Student: The target is a bacterial thioredoxin-dependent peroxiredoxin.

Target sequence: MARGTRGIGAGDTAPDFTLPDQSGNRVRLRDRLGERVVVLYFYPKDDTPGCTAEACAFRDSHEVFAEAGAEVIGISSDSVDRHAAFAGRHELPFTLLSDKGGAVRKDYGVPSVLGLLPGRVTYVIDRQGTVRHVFNSMTVIDKHVKEALSVVRDLAAVED

Starting binder: MSKEELFQMFARMLDSEIKKHGKEAAMKYVKKQMREYLKDEPNKNLLKEFLFLLDEYQYYYYGQ

Computed backbone of the complex, before any changes:
């Protein structure tokens, strides 16, 4: 590891986990990677303006991600029930995972922002479990989606 | 003062103002204080970042 624990970066193995989705189903990362590339995005909390904009942007590109062989998964420390309400209000077609206590966020080394908020970080994880892309920005919402899609398309082109 | 310490100062100000005057008035007041404090700041993106983060902070801790 470069210079101690700085968080998961490109080239690293994505830490595995099993967490409940908004329907209460247990989702294991490695099981999903067996089928598709995963775009895993960490965000602070359901229903904040930034988190809503990010979820809606991923929703609006959902078909394009699916066509490119990728599954979008959002993750925060909100409860299963809060995720269900958030997904219903915004018609989110993808999985939201409840990381109560933030253990998975810590395993990925997602930094806090200004000591006050959980960070906003997007990972693209290939089917072998290798992180191919990391984008960390609290404020540049659309870039989380645009860069992830570019990487997913590059991965799909190579596999063809 | 670090960027972290500076934002935390505004967050504490917001907490205090919410108790006194309610969320809407407190947000107006703290945003005004941020604009005045940072009006001569060479990094023009810092104010934009702080205003965005204050909104996220308010929603994260106080809801809506």

Tutor: The complexes are computer models, so every structure and binding outcome here is predicted rather than measured.

Student: What does Phe7Glu/Glu56Val do to the binder?

Tutor: It ranks far worse, and the model cannot place it reliably. Binder Phe7 lay against target Leu114 and Leu116, a greasy patch ill suited to glutamate. Binder Glu56 formed a salt bridge with target Arg120 and hydrogen bonds to Thr48 and the Gly50 backbone, which valine's side chain cannot make. Either loss could be responsible.

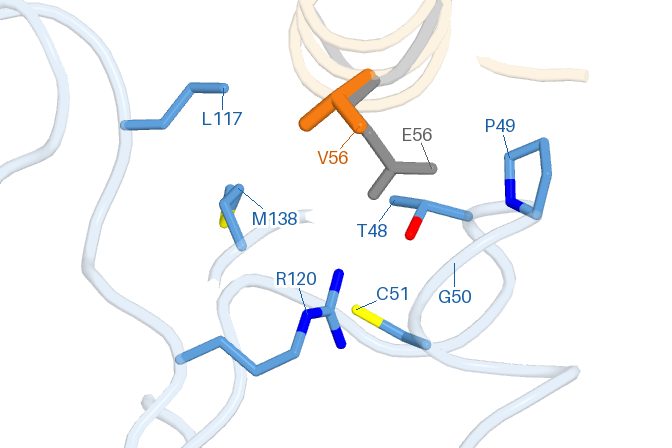
Glu56Val is overlaid on the earlier pose, with the old side chain gray, the new one orange, and target residues including Thr48, Gly50 and Arg120 blue. Throughout, dashed lines are the polar contacts of just the one model drawn; the text counts only contacts that most of the models share.

Student: What about Lys3Met/Tyr57Lys?

Tutor: This is a poorer predicted binder, with an uncertain pose. Binder Lys3 had no lasting contact, whereas Tyr57 rested on target Leu116, so trading that ring for a charge is the likelier cause.

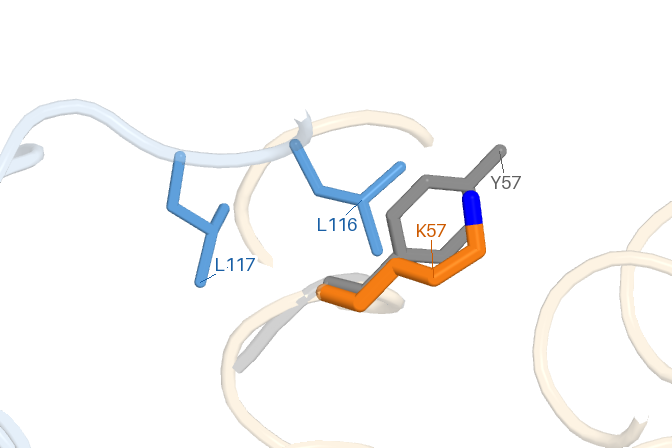
Tyr57Lys is shown with target Leu116 and Leu117.

Student: And Asp55Thr/Tyr59Phe?

Tutor: The predicted effect is positive, making this the best design so far, and both mutations carry forward. Binder Thr55 meets target Pro49, where aspartate made no consistent contact, while Phe59 keeps tyrosine's contacts with target Thr48 and Pro49. Less polar surroundings may suit the proline ring, though neither mutation can be credited alone.

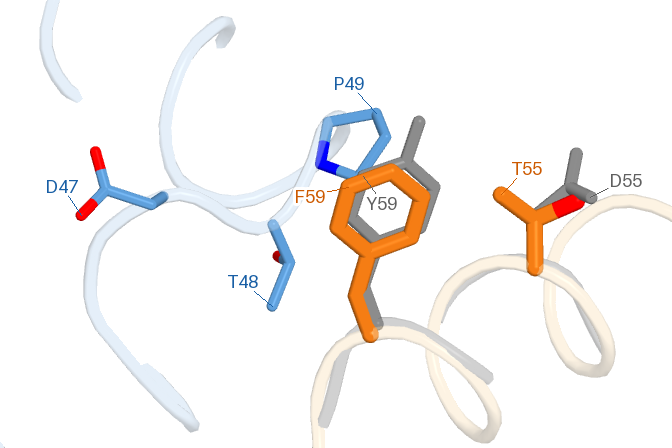
Asp55Thr and Tyr59Phe appear beside target Asp47, Thr48 and Pro49.

Student: How does Phe7Val/Phe52Trp fare on that background?

Tutor: It ranks far worse and has no dependable pose. Valine may be too short to span target Leu114 and Leu116, and tryptophan too bulky where binder Phe52 fitted against target Gly50 and Thr139.

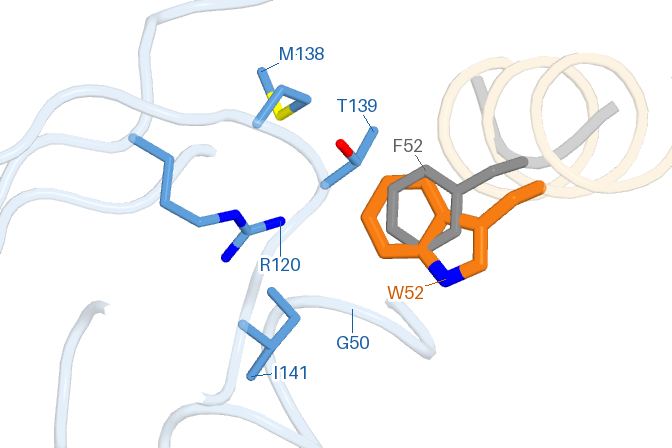
Phe52Trp is shown with target Gly50, Met138, Thr139 and Ile141.

Student: What happens with Glu56Ser/Tyr60Val?

Tutor: The predicted effect is strongly negative, leaving the placement unclear. Serine lacks the charge and reach that linked binder Glu56 to target Arg120. Binder Tyr60 touched target Pro44, Lys45, Leu117 and Pro118, with a backbone hydrogen bond to Lys45, and valine probably cannot cover that surface.

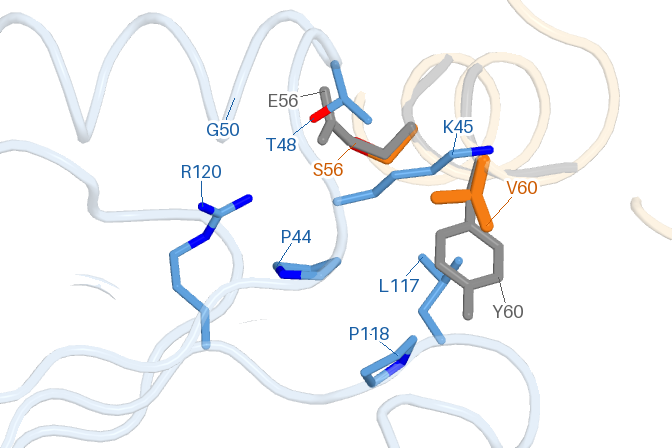
Glu56Ser and Tyr60Val are overlaid on the earlier pose near target Pro44, Lys45, Pro118 and Arg120.

Student: And Thr55Tyr/Glu56Met?

Tutor: It is a much poorer predicted binder, without a trustworthy pose. Methionine offers length but no charge for target Arg120, and tyrosine might crowd target Pro49, which the small Thr55 touched.

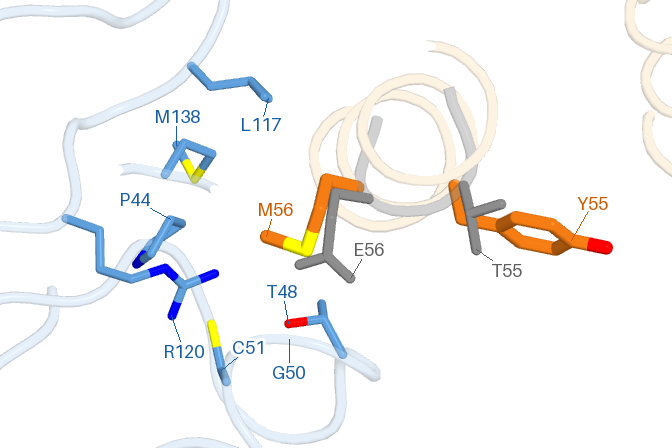
Thr55Tyr and Glu56Met are shown with target Thr48, Gly50 and Arg120.

Student: What does Gln8Asn/Ala11Met do?

Tutor: It ranks worse. Binder Gln8 hydrogen-bonded to the target's Leu114 backbone and leaned on Leu116, but the shorter asparagine only grazes them. Binder Met11 makes fuller contact with Leu116 than alanine did, apparently without compensating.

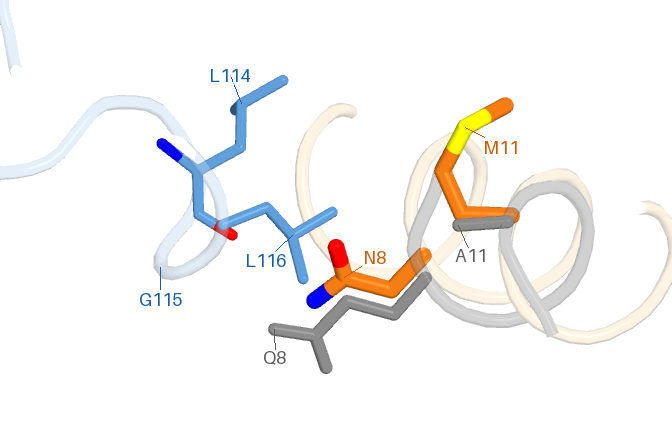
Gln8Asn and Ala11Met appear beside target Leu114, Gly115 and Leu116.

Student: How about Lys3Ile/Phe52Ser?

Tutor: The ranking drops sharply, and the pose is unresolved. Binder Lys3 only brushed target Leu114, so removing the Phe52 ring from target Gly50 and Thr139 seems the greater loss.

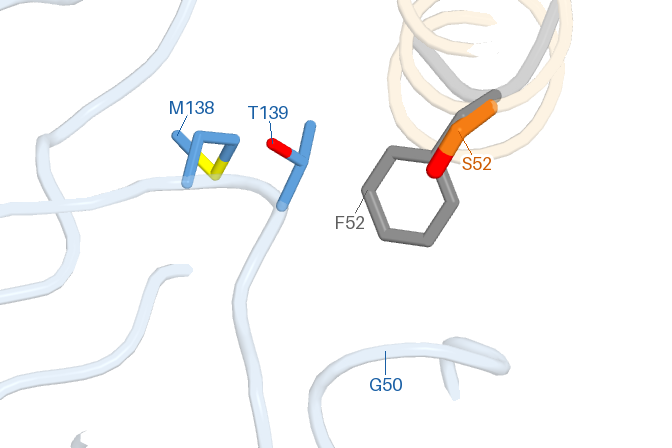
Phe52Ser is shown with target Gly50, Met138 and Thr139.

Student: And Phe7Leu/Leu53Ile?

Tutor: The predicted effect is neutral, so neither is kept. Binder Leu7 retains target Leu114 but loses Leu116, while position 53 shifts from target Leu114 and Met138 to Thr139. Both stay hydrophobic, which may explain the tolerance.

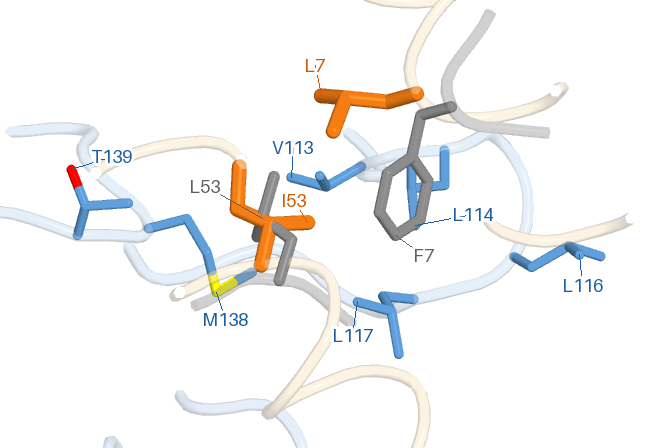
Phe7Leu and Leu53Ile appear with target Leu114, Leu116, Met138 and Thr139.

Student: What comes of Phe52Leu/Phe59Met?

Tutor: It ranks far worse. Binder Leu52 loses target Gly50 and scarcely reaches Thr139, while Met59 keeps target Thr48 but loses Pro49. Broad rings seem to cover these surfaces better than other hydrophobic side chains.

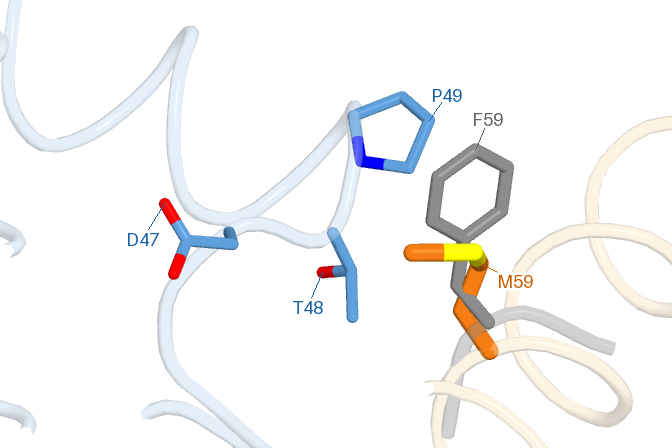
Phe59Met is shown with target Asp47, Thr48 and Pro49.

Student: What about Arg12Phe/Glu49Tyr?

Tutor: The ranking is essentially unchanged, and neither carries forward. Binder Phe12 skims target Leu116, which arginine did not steadily touch. Binder Tyr49 lies against target Leu114 and Thr139, where glutamate only brushed Thr139, and binder Leu53 gains target Val113. The contacts don't explain why no benefit follows.

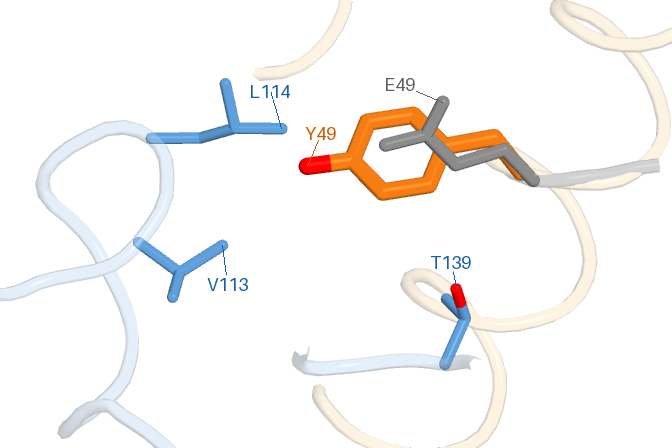
Glu49Tyr appears with target Val113, Leu114 and Thr139.

Student: And Phe7Glu/Glu56Gln?

Tutor: This is a far poorer predicted binder, with no settled placement. Glutamine resembles glutamate but cannot form the salt bridge to target Arg120. That suggests the charge matters, although Glu7 also replaces the ring that met the target's leucines.

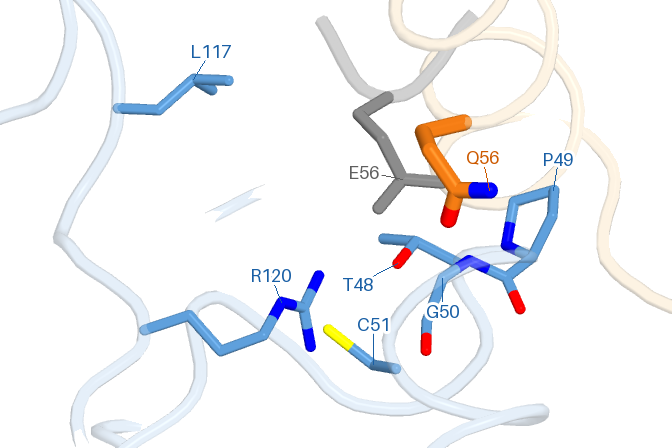
Glu56Gln is overlaid on the earlier pose near target Thr48, Gly50 and Arg120.

Student: How does Glu56Tyr/Tyr57His do?

Tutor: It ranks much worse, and its pose is doubtful. Tyrosine puts a large neutral ring where the binder's carboxylate met target Thr48, Gly50 and Arg120. Histidine offers target Leu116 a smaller, more polar partner than Tyr57 did.

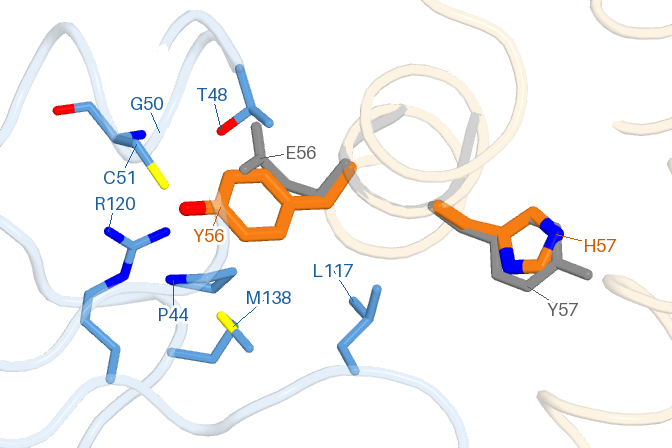
Glu56Tyr and Tyr57His are overlaid on the earlier pose near target Thr48, Gly50 and Arg120.

Student: What about Glu4Lys/Glu56Arg?

Tutor: The predicted effect is strongly negative, and no reliable complex emerges. Binder Arg56 would plausibly repel target Arg120. Binder Glu4 rested against target Leu114, and lysine's effect there cannot be separated out.

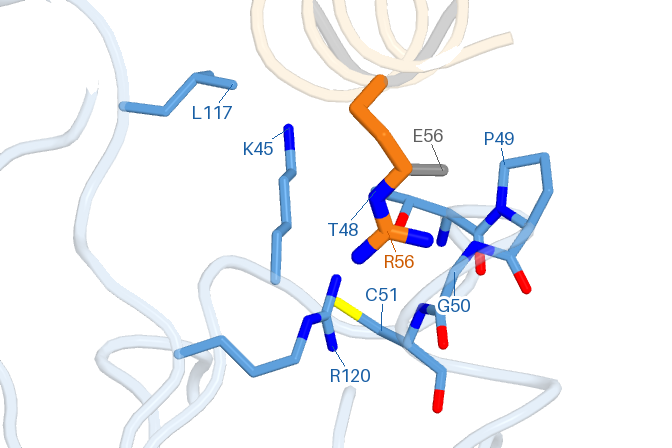
Glu56Arg is overlaid on the earlier pose near target Thr48, Gly50 and Arg120.

Student: And Glu4Asp/Phe52Ser?

Tutor: It ranks far worse, again with an uncertain pose. Aspartate shortens the side chain that reached target Leu114, and serine removes the ring against target Gly50 and Thr139. Ser52 has now fared badly with different partners, which points toward that loss.

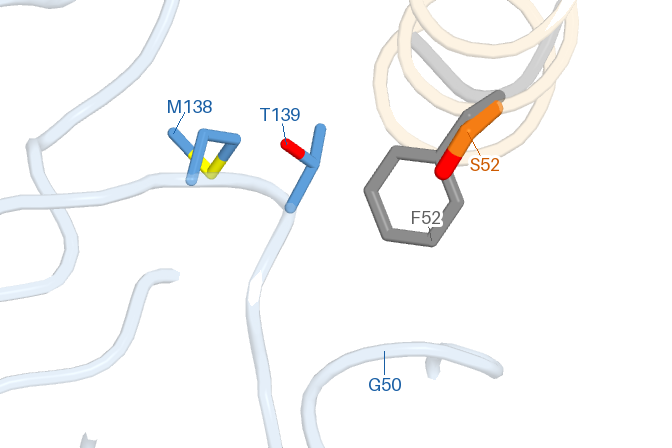
Phe52Ser appears beside target Gly50, Met138 and Thr139.

Student: What does Gln8Glu/Tyr61Leu do?

Tutor: It makes a much poorer predicted binder. Binder Gln8 and Tyr61 hydrogen-bonded to the backbones of target Leu114 and Leu116 respectively, and both touched Leu116. Neither replacement holds a contact, perhaps because these side chains cannot donate hydrogen bonds.

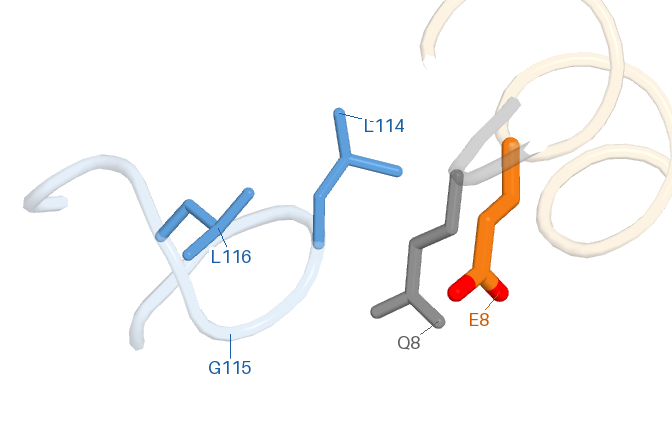
Gln8Glu is shown with target Leu114, Gly115 and Leu116.

Student: And Lys3Glu/Leu53Ile?

Tutor: It ranks far better, and both mutations are kept. Binder Ile53 retains target Leu114 and Met138 and adds Thr139. Binder Glu49 also settles against Thr139, while Phe52 leaves target Gly50. Glu3, like lysine, only brushes target Leu114. Better packing may help, but Ile53 brought no gain alongside Leu7, so the credit stays with the pair.

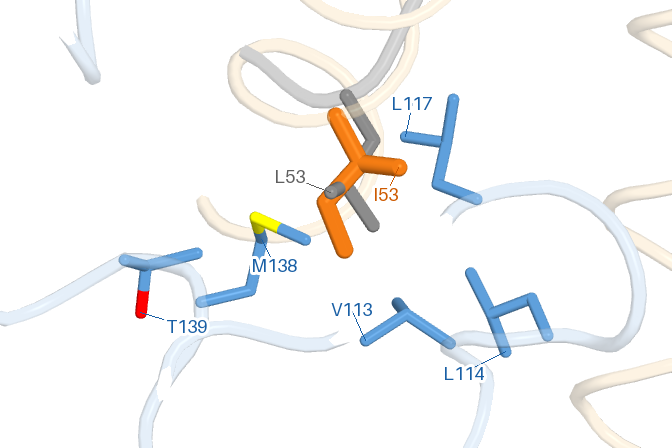
Leu53Ile appears with target Val113, Leu114, Met138 and Thr139.

Student: Which design is best overall?

Tutor: That last variant, carrying Lys3Glu/Leu53Ile/Asp55Thr/Tyr59Phe. It is a far better predicted binder than the start, with a confidently modeled interface.

Final sequence: MSEEELFQMFARMLDSEIKKHGKEAAMKYVKKQMREYLKDEPNKNLLKEFLFILTEYQFYYYGQ

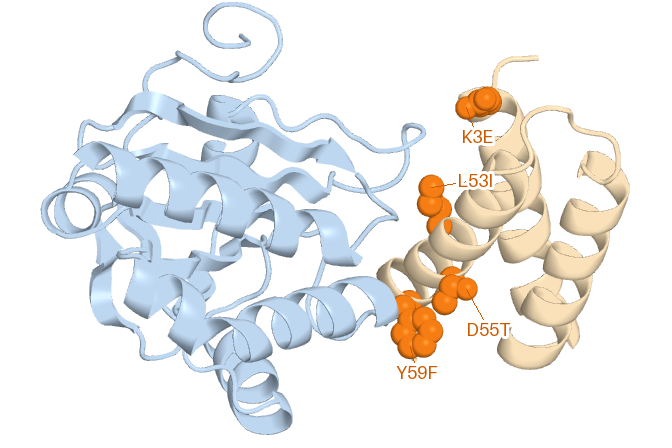
The final complex shows the target in pale blue and the binder in pale orange, with side chains changed from the start as orange spheres.

Student: So what does this target want from a binder?

Tutor: The predictions favor glutamate at binder position 56, in the third helix, meeting target Thr48, Gly50 and Arg120. Around it they favor aromatic rings: Phe52 against target Met138, Thr139 and Ile141, Phe59 on target Thr48 and Pro49, and Tyr60 across target Pro44, Lys45, Leu117 and Pro118. The best design also has a small Thr55 beside target Pro49, Ile53 against target Leu114, Met138 and Thr139, and Glu3 at the edge.

For the target's Leu114 to Leu116 loop, they favor hydrophobic cover from binder Phe7 in the first helix and Tyr57 in the third, plus hydrogen bonds from Gln8 and Tyr61 to the loop's backbone.

They disfavor replacing Glu56 or Phe52, putting charges at binder positions 7 or 57, and shortening or removing those hydrogen-bond donors. Because the mutations came in pairs, each preference is an inference, with the most consistent support at positions 56 and 52.